Client: An arginine flanked by glutamates stands out on the helical face of my target, a Solanum pectinesterase inhibitor domain-containing protein.

Target: MSLLKSGSANATATLEYLNQGNPKNASAESRASCFEGYRVASINLNHSIGQFKEKNIPEVAREVVVANGFISTCEEYQIEDATILSSYHYINDICQKVLKQIRNKLL

Starting nanobody: EVQLQASGGGFVQPGGSLRLSCAASGATFDFSAMGWFRQAPGKEREFVSAISWGSSPRHYYADSVKGRFTISRDNSKNTVYLQMNSLRAEDTATYYCAWFGITADFRPKRYWGQGTQVTVSS

Predicted starting complex, target first:
């Protein structure tokens, strides 16, 4: 699933960005919490690639919902940073597209 | 839409235990995950724990609570629980329940509860 691969790669890149002490204008607490959020999102999106290949569609849905929820918690810190904002919108859009693509199989 | 009511907070001595509950109403639990966040005075809200739905749910913990806190879920009661053991002063915070799910039109949504106070003091 190319969408899941793209989302996973973006979440991992965002993790690396945060791990380097970015963004500089965020508190250490905010960066650590965002790091946890993107770590959970990266793990779930990456695992969902294999679950999609095995046609375990309920698990894909579960993992995408969890990933979306965790990147959304980072947005509540209102960090003014172009990389974080771009990552959120990109992954959020991917999550919504994946859920729409698999909805008939969840019914 | 989704309403979340957290309960079970209170005062406890260091080393003690508490069990938090978060009941959801108006939610569909088929495609949801629920979690706990906490905020101490003067600090940012931080992640504590989360659980996905299903018969084999995944459990997530912040490093600071691993081995001390256990999250669980009862889908028949639309409720998530956080068993907090070996409590420390730094666990003192308002604990907020969060719900992440899919609405009937397959859009992701997130909702927060009002929170419940946990105070760990001698």
């Amino acid at each position: 699933m190319s969408l899941l691969k793209s989302g996973s790669a973006n979440a991992t890149a965002t993790l690396e960005y945060l791990n380097q002490g970015n963004p500089k204008n965020a508190s250490a607490e905010s960066r650590a919490s965002c790091f946890e959020g993107y770590r959970v999102a990266s793990i779930n999106l990456n695992h969902s690639i294999g679950q999609f290949k095995e046609k375990n569609i309920p698990e894909v849905a579960r993992e995408v919902v969890v990933a979306n929820g965790f990147i959304s918690t980072c947005e509540e810190y209102q960090i003014e940073d172009a990389t974080i904002l771009s990552s959120y919108h990109y992954i959020n859009d991917i999550c919504q597209k994946v859920l729409k693509q698999i909805r008939n199989k969840l019914l | 839409e989704v309403q979340l009511q957290a309960s079970g907070g209170g005062f406890v001595q260091p080393g003690g235990s508490l069990r938090l509950s978060c009941a959801a109403s108006g939610a569909t639990f088929d495609f949801s995950a629920m979690g706990w966040f906490r905020q101490a005075p003067g600090k940012e809200r931080e992640f504590v724990s989360a659980i996905s739905w299903g018969s084999s749910p995944r459990h997530y913990y912040a490093d600071s609570v691993k081995g001390r806190f256990t999250i669980s879920r009862d889908n028949s009661k639309n409720t998530v629980y956080l068993q907090m053991n070996s409590l420390r002063a730094e666990d003192t915070a308002t604990y907020y329940c969060a719900w992440f799910g899919i609405t009937a039109d397959f859009r992701p949504k997130r909702y927060w509860g009002q929170g419940t106070q946990v105070t760990v003091s001698s």

Consultant: That is the target's Arg62, beside the binder's CDR2. Numbering is sequential along each chain, rather than by an antibody scheme. All structures and binding effects here are predictions from modelled interfaces, not measurements.

Client: Should I prioritize Phe106Gln/Pro108Ser in CDR3?

Consultant: No, predicted binding falls. Phe106 covers the target's Arg103, Leu106 and Leu107, whereas glutamine rests on Lys100. Serine trades Pro108's packing against target Asn68, Gln96 and Leu99 for hydrogen bonds to Asn68 and Asn92. These probably cannot repay the lost nonpolar contact.

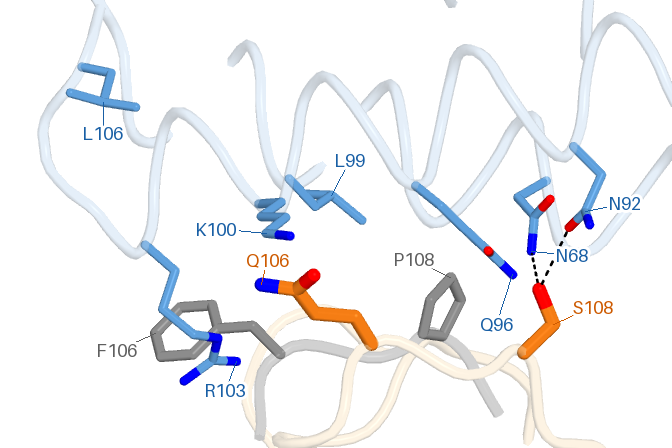
Phe106Gln/Pro108Ser near Asn68, Leu99 and Arg103, with old side chains gray, new ones orange and target residues blue. In every panel, a dashed line is a polar contact in that particular model; the description keeps to bonds found in a majority of the models.

Client: Does the Gly101Glu mutant hold on more tightly?

Consultant: Seemingly not; its modelled grip loosens. Either CDR3 residue only grazes the target's Val65, so the charge gains no partner. Binder Tyr60 also loses target Val66.

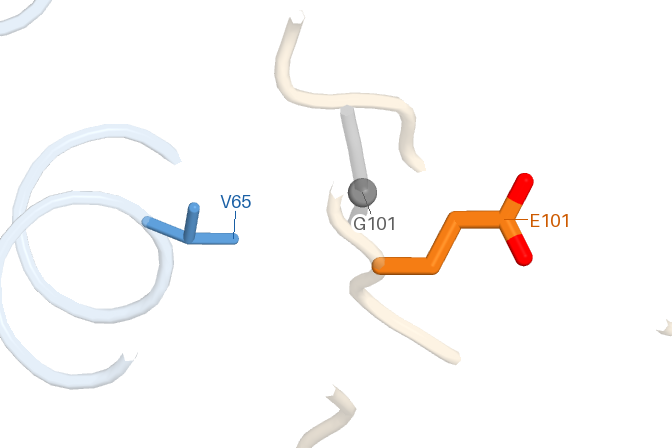
Gly101Glu beside target Val65.

Client: I'm worried Ser52Asp/Phe100Tyr might wreck binding. Should I be?

Consultant: No, predicted binding holds roughly steady. In CDR2, aspartate turns a marginal contact with target Val66 into a salt bridge with Arg62. Either CDR3 ring lies on target Gly69. Binder Arg58 loses target His47, perhaps offsetting the bridge. We keep the starting design.

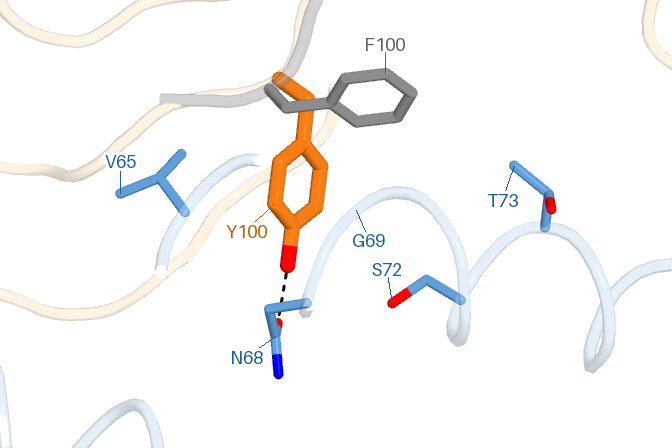
Phe100Tyr near target Gly69 and Thr73.

Client: Is Gly54Arg/Ser56Tyr in CDR2 expected to increase affinity?

Consultant: No, a decrease is expected. Glycine skims the target's Arg62, while arginine forms salt bridges with Glu59 and Glu63 and a hydrogen bond with His47. Position 56 finds no lasting partner either way. Those gains don't explain the decline, though binder Tyr60 again loses target Val66.

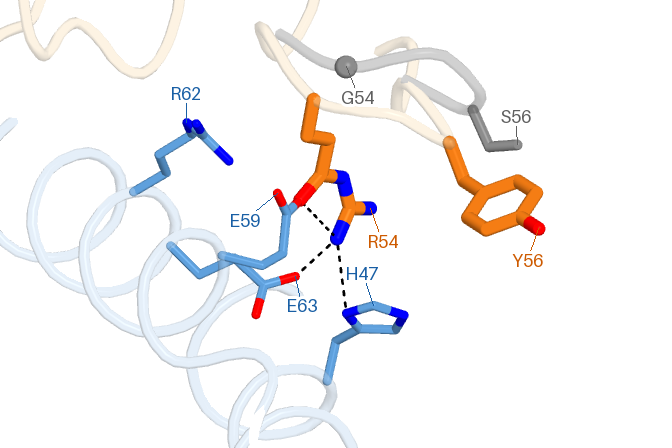
Gly54Arg/Ser56Tyr near target His47, Glu59 and Glu63, with the old binder overlaid on the new pose.

Client: Does Phe31Leu in CDR1 deserve priority?

Consultant: Not particularly; predicted binding is about unchanged, so we leave it out. The ring's packing on target Leu106 gives way to glancing contacts with Pro58, Ala61, Arg62 and Val65.

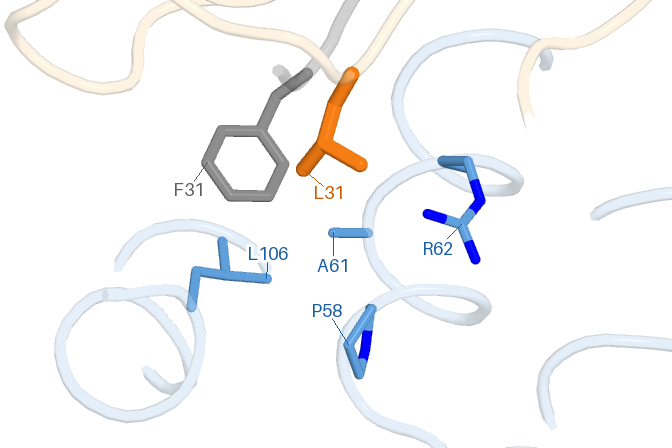
Phe31Leu near target Pro58, Arg62 and Leu106.

Client: Does Phe31Tyr/Arg107Thr grip more tightly?

Consultant: In the model, yes, and it becomes the baseline. Tyrosine keeps the target's Leu106 and adds Pro58, Ala61 and Arg62. In CDR3, threonine brushes target Lys100, where arginine had no stable partner. Broader ring packing could help, as could removing a positive charge near lysine.

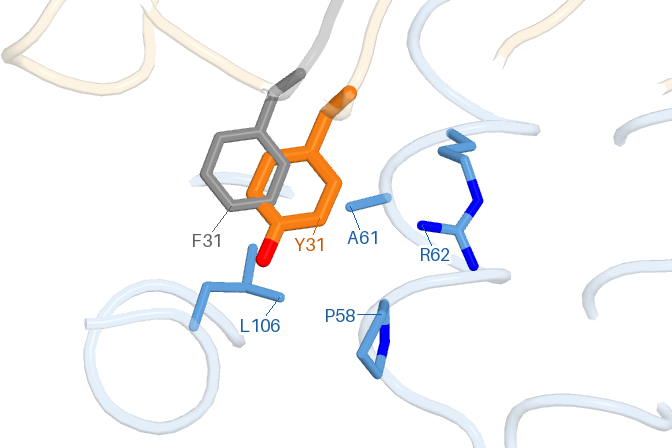
Phe31Tyr with target Pro58, Ala61, Arg62 and Leu106.

Client: Should I worry about Thr107Val?

Consultant: No, it seems to leave predicted binding alone. The faint contact with target Lys100 disappears, suggesting the hydroxyl matters little here. Threonine stays.

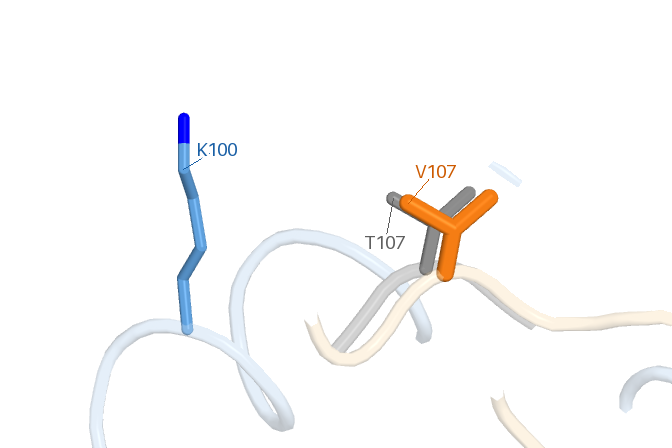
Thr107Val near target Lys100.

Client: Should Arg58Leu/Phe100Tyr raise affinity?

Consultant: No, a drop is expected. Arg58 in CDR2 hydrogen-bonds to the target's Asn44 and His47 and pairs with Glu63; leucine merely leans on Arg62. Tyr100 keeps target Gly69 but loses Thr73. An earlier mutant tolerated that tyrosine, so the lost polar network is the likelier cause.

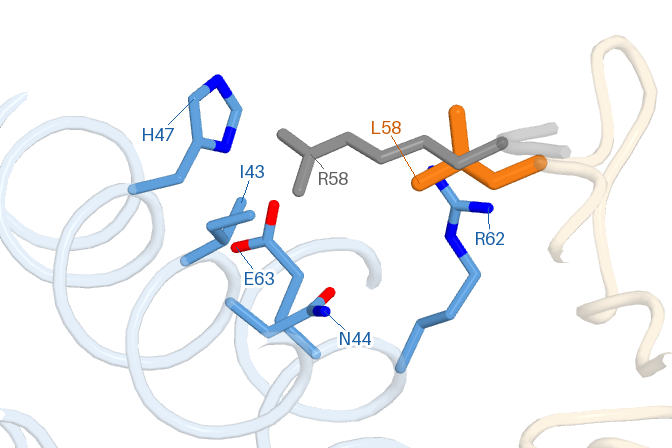
Arg58Leu near target Asn44, His47 and Glu63.

Client: Should I put Tyr31Asn/Gly54Tyr high on my list?

Consultant: No, predicted binding falls sharply. Asparagine exchanges the ring's broad packing for a hydrogen bond to target Arg62. Tyr54 reaches target Asn44, Glu59 and Glu63, well beyond glycine's range. Losing one ring and crowding CDR2 with another may both hurt.

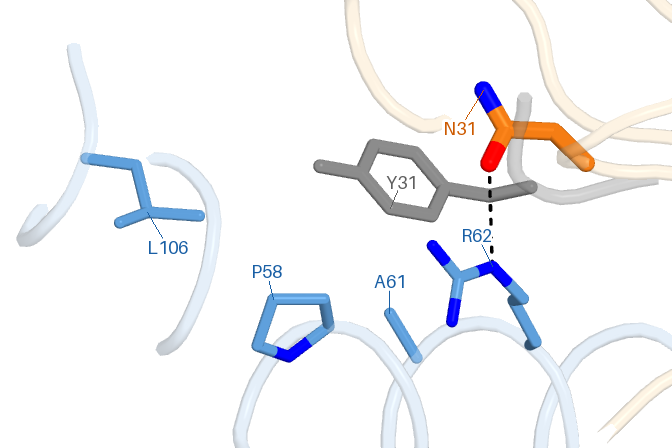
Tyr31Asn near target Pro58, Arg62 and Leu106.

Client: Does Phe106Thr/Arg110Gln in CDR3 tighten the hold?

Consultant: Seemingly not; the computed hold weakens. Threonine retains the target's Arg103 but loses Leu106 and Leu107. Glutamine gives up arginine's hydrogen bond and packing with target Ser72, leaving only light contacts. Either loss could be responsible.

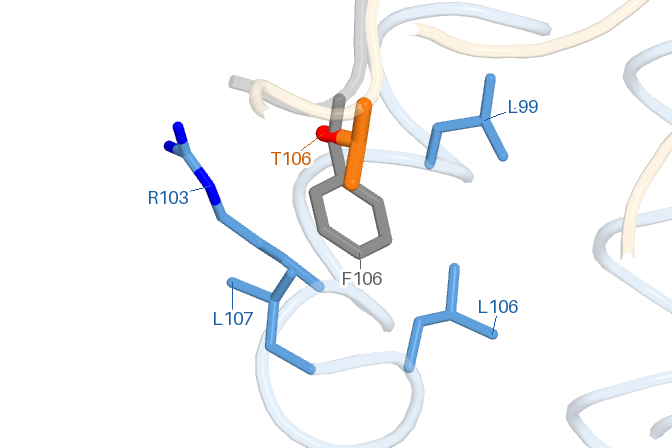
Phe106Thr near target Arg103, Leu106 and Leu107.

Client: Could Thr103Asp damage binding?

Consultant: It is predicted to enhance it, and joins the baseline. Neither CDR3 residue touches the target consistently, so contacts don't explain this. Longer-range attraction to the target's Lys100 and Arg103 is one possibility.

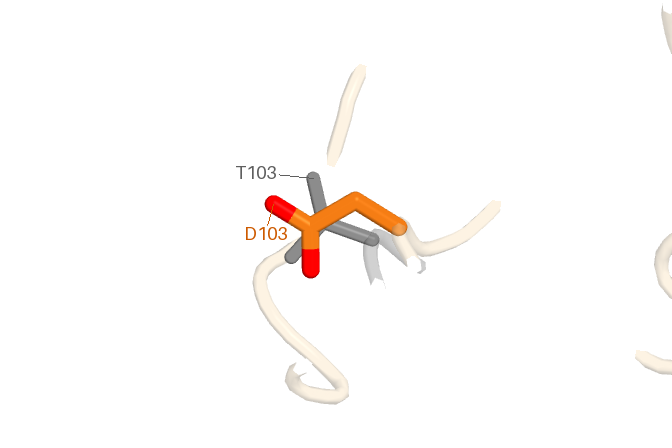
Thr103Asp, with no target residue close enough to draw.

Client: Is higher affinity expected from Ser55Pro/Arg110His?

Consultant: Yes, an increase is expected, and both carry forward. Proline grazes the target's Arg62, where serine had no steady contact, and may stiffen CDR2. Histidine hydrogen-bonds to target Glu76, replacing arginine's salt bridge there and its Ser72 contacts. Their contributions can't be separated.

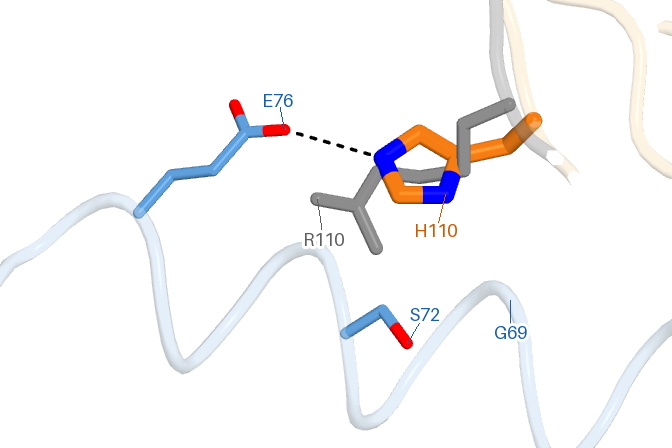
Arg110His near target Ser72 and Glu76.

Client: Is Gly101Val/Phe106Ile worth prioritizing?

Consultant: Not especially; computed binding is similar, so the baseline stands. Valine, like glycine, just brushes the target's Val65. Isoleucine keeps target Leu99 and Arg103 while losing Leu106, suggesting a sizeable nonpolar side chain can substitute for the ring.

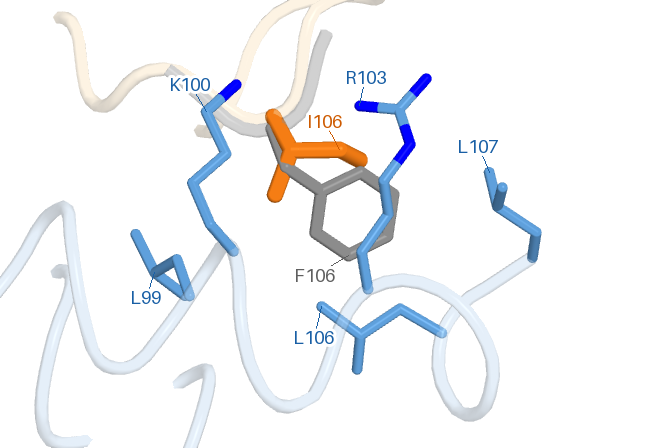
Phe106Ile near target Leu99, Arg103 and Leu106.

Client: Does the Ile102Tyr mutant cling more tightly?

Consultant: No, its modelled grip loosens greatly. This CDR3 tyrosine adds target Val65 to isoleucine's Leu99 contact, but hydrogen bonds to target Arg39, His47 and Glu76 vanish elsewhere. The bulkier ring may push the binder out of position.

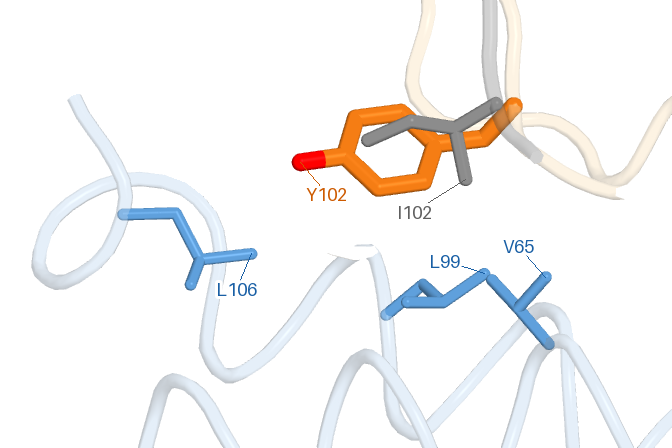
Ile102Tyr near target Val65 and Leu99.

Client: Is Thr28Asp/Asp30Thr in CDR1 a risk to binding?

Consultant: No, predicted binding improves, and we adopt both. Neither original residue has a steady contact, nor does Asp28, but Thr30 gains a backbone hydrogen bond with target Arg62. Binder Lys66 also loses its close approach to the like-charged target Arg39. Both effects plausibly help.

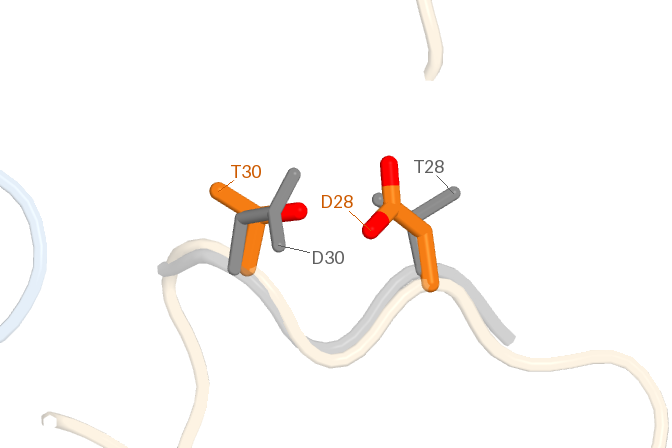
Thr28Asp/Asp30Thr, with no target residue near enough to show.

Client: Would you expect Gly54Asp to increase affinity?

Consultant: No, I'd expect a decrease. Aspartate presses on the target's Arg62, which glycine only skims, but brings negative charge near Glu59. Mutants with arginine or tyrosine here also fare worse, albeit alongside other replacements, so the loop may need glycine's small size or flexibility.

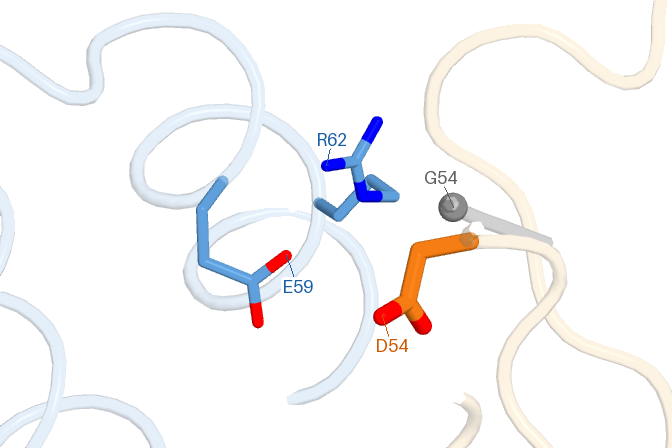
Gly54Asp beside target Glu59 and Arg62.

Client: Which design comes out best overall?

Consultant: The one carrying Thr28Asp/Asp30Thr/Phe31Tyr/Ser55Pro/Thr103Asp/Arg107Thr/Arg110His. It is predicted to bind far better than the start, with a confidently modelled interface.

Final nanobody: EVQLQASGGGFVQPGGSLRLSCAASGADFTYSAMGWFRQAPGKEREFVSAISWGPSPRHYYADSVKGRFTISRDNSKNTVYLQMNSLRAEDTATYYCAWFGIDADFTPKHYWGQGTQVTVSS

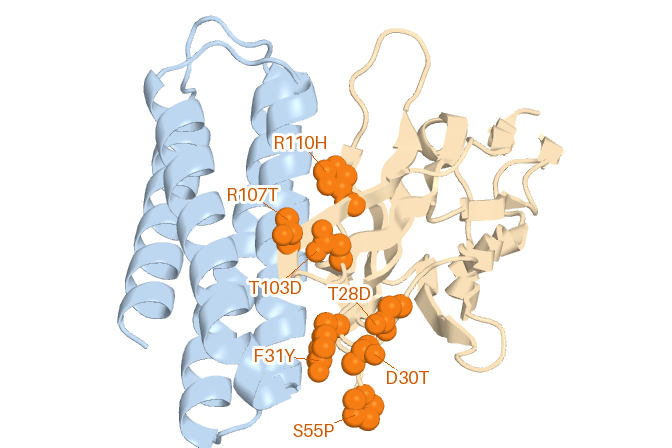
The whole final complex, with target pale blue, binder pale orange and side chains that differ from the start as orange spheres.

Client: So what does this target want?

Consultant: The predictions favor nonpolar packing supported by well-placed polar contacts. Binder Phe37, Phe47, Ala50 and Phe100 cover the target's Phe70, although only position 100 is varied here. Tyrosine suits binder position 31, spanning target Pro58, Ala61, Arg62 and Leu106. Around target Leu99, the binder does well with a sizeable hydrophobic residue at 106 and proline at 108.

For polar contacts, they favor binder Arg58 facing target His47 and Glu63, His110 facing Glu76, and Thr30 by Arg62. Aspartate at binder 103 is favored without direct contact. Several of these preferences rest on paired replacements.

They argue against replacing the binder's Gly54, putting glutamate at 101 or tyrosine at 102, and trading the rings at 31 and 106 for smaller polar side chains, even when that adds a hydrogen bond.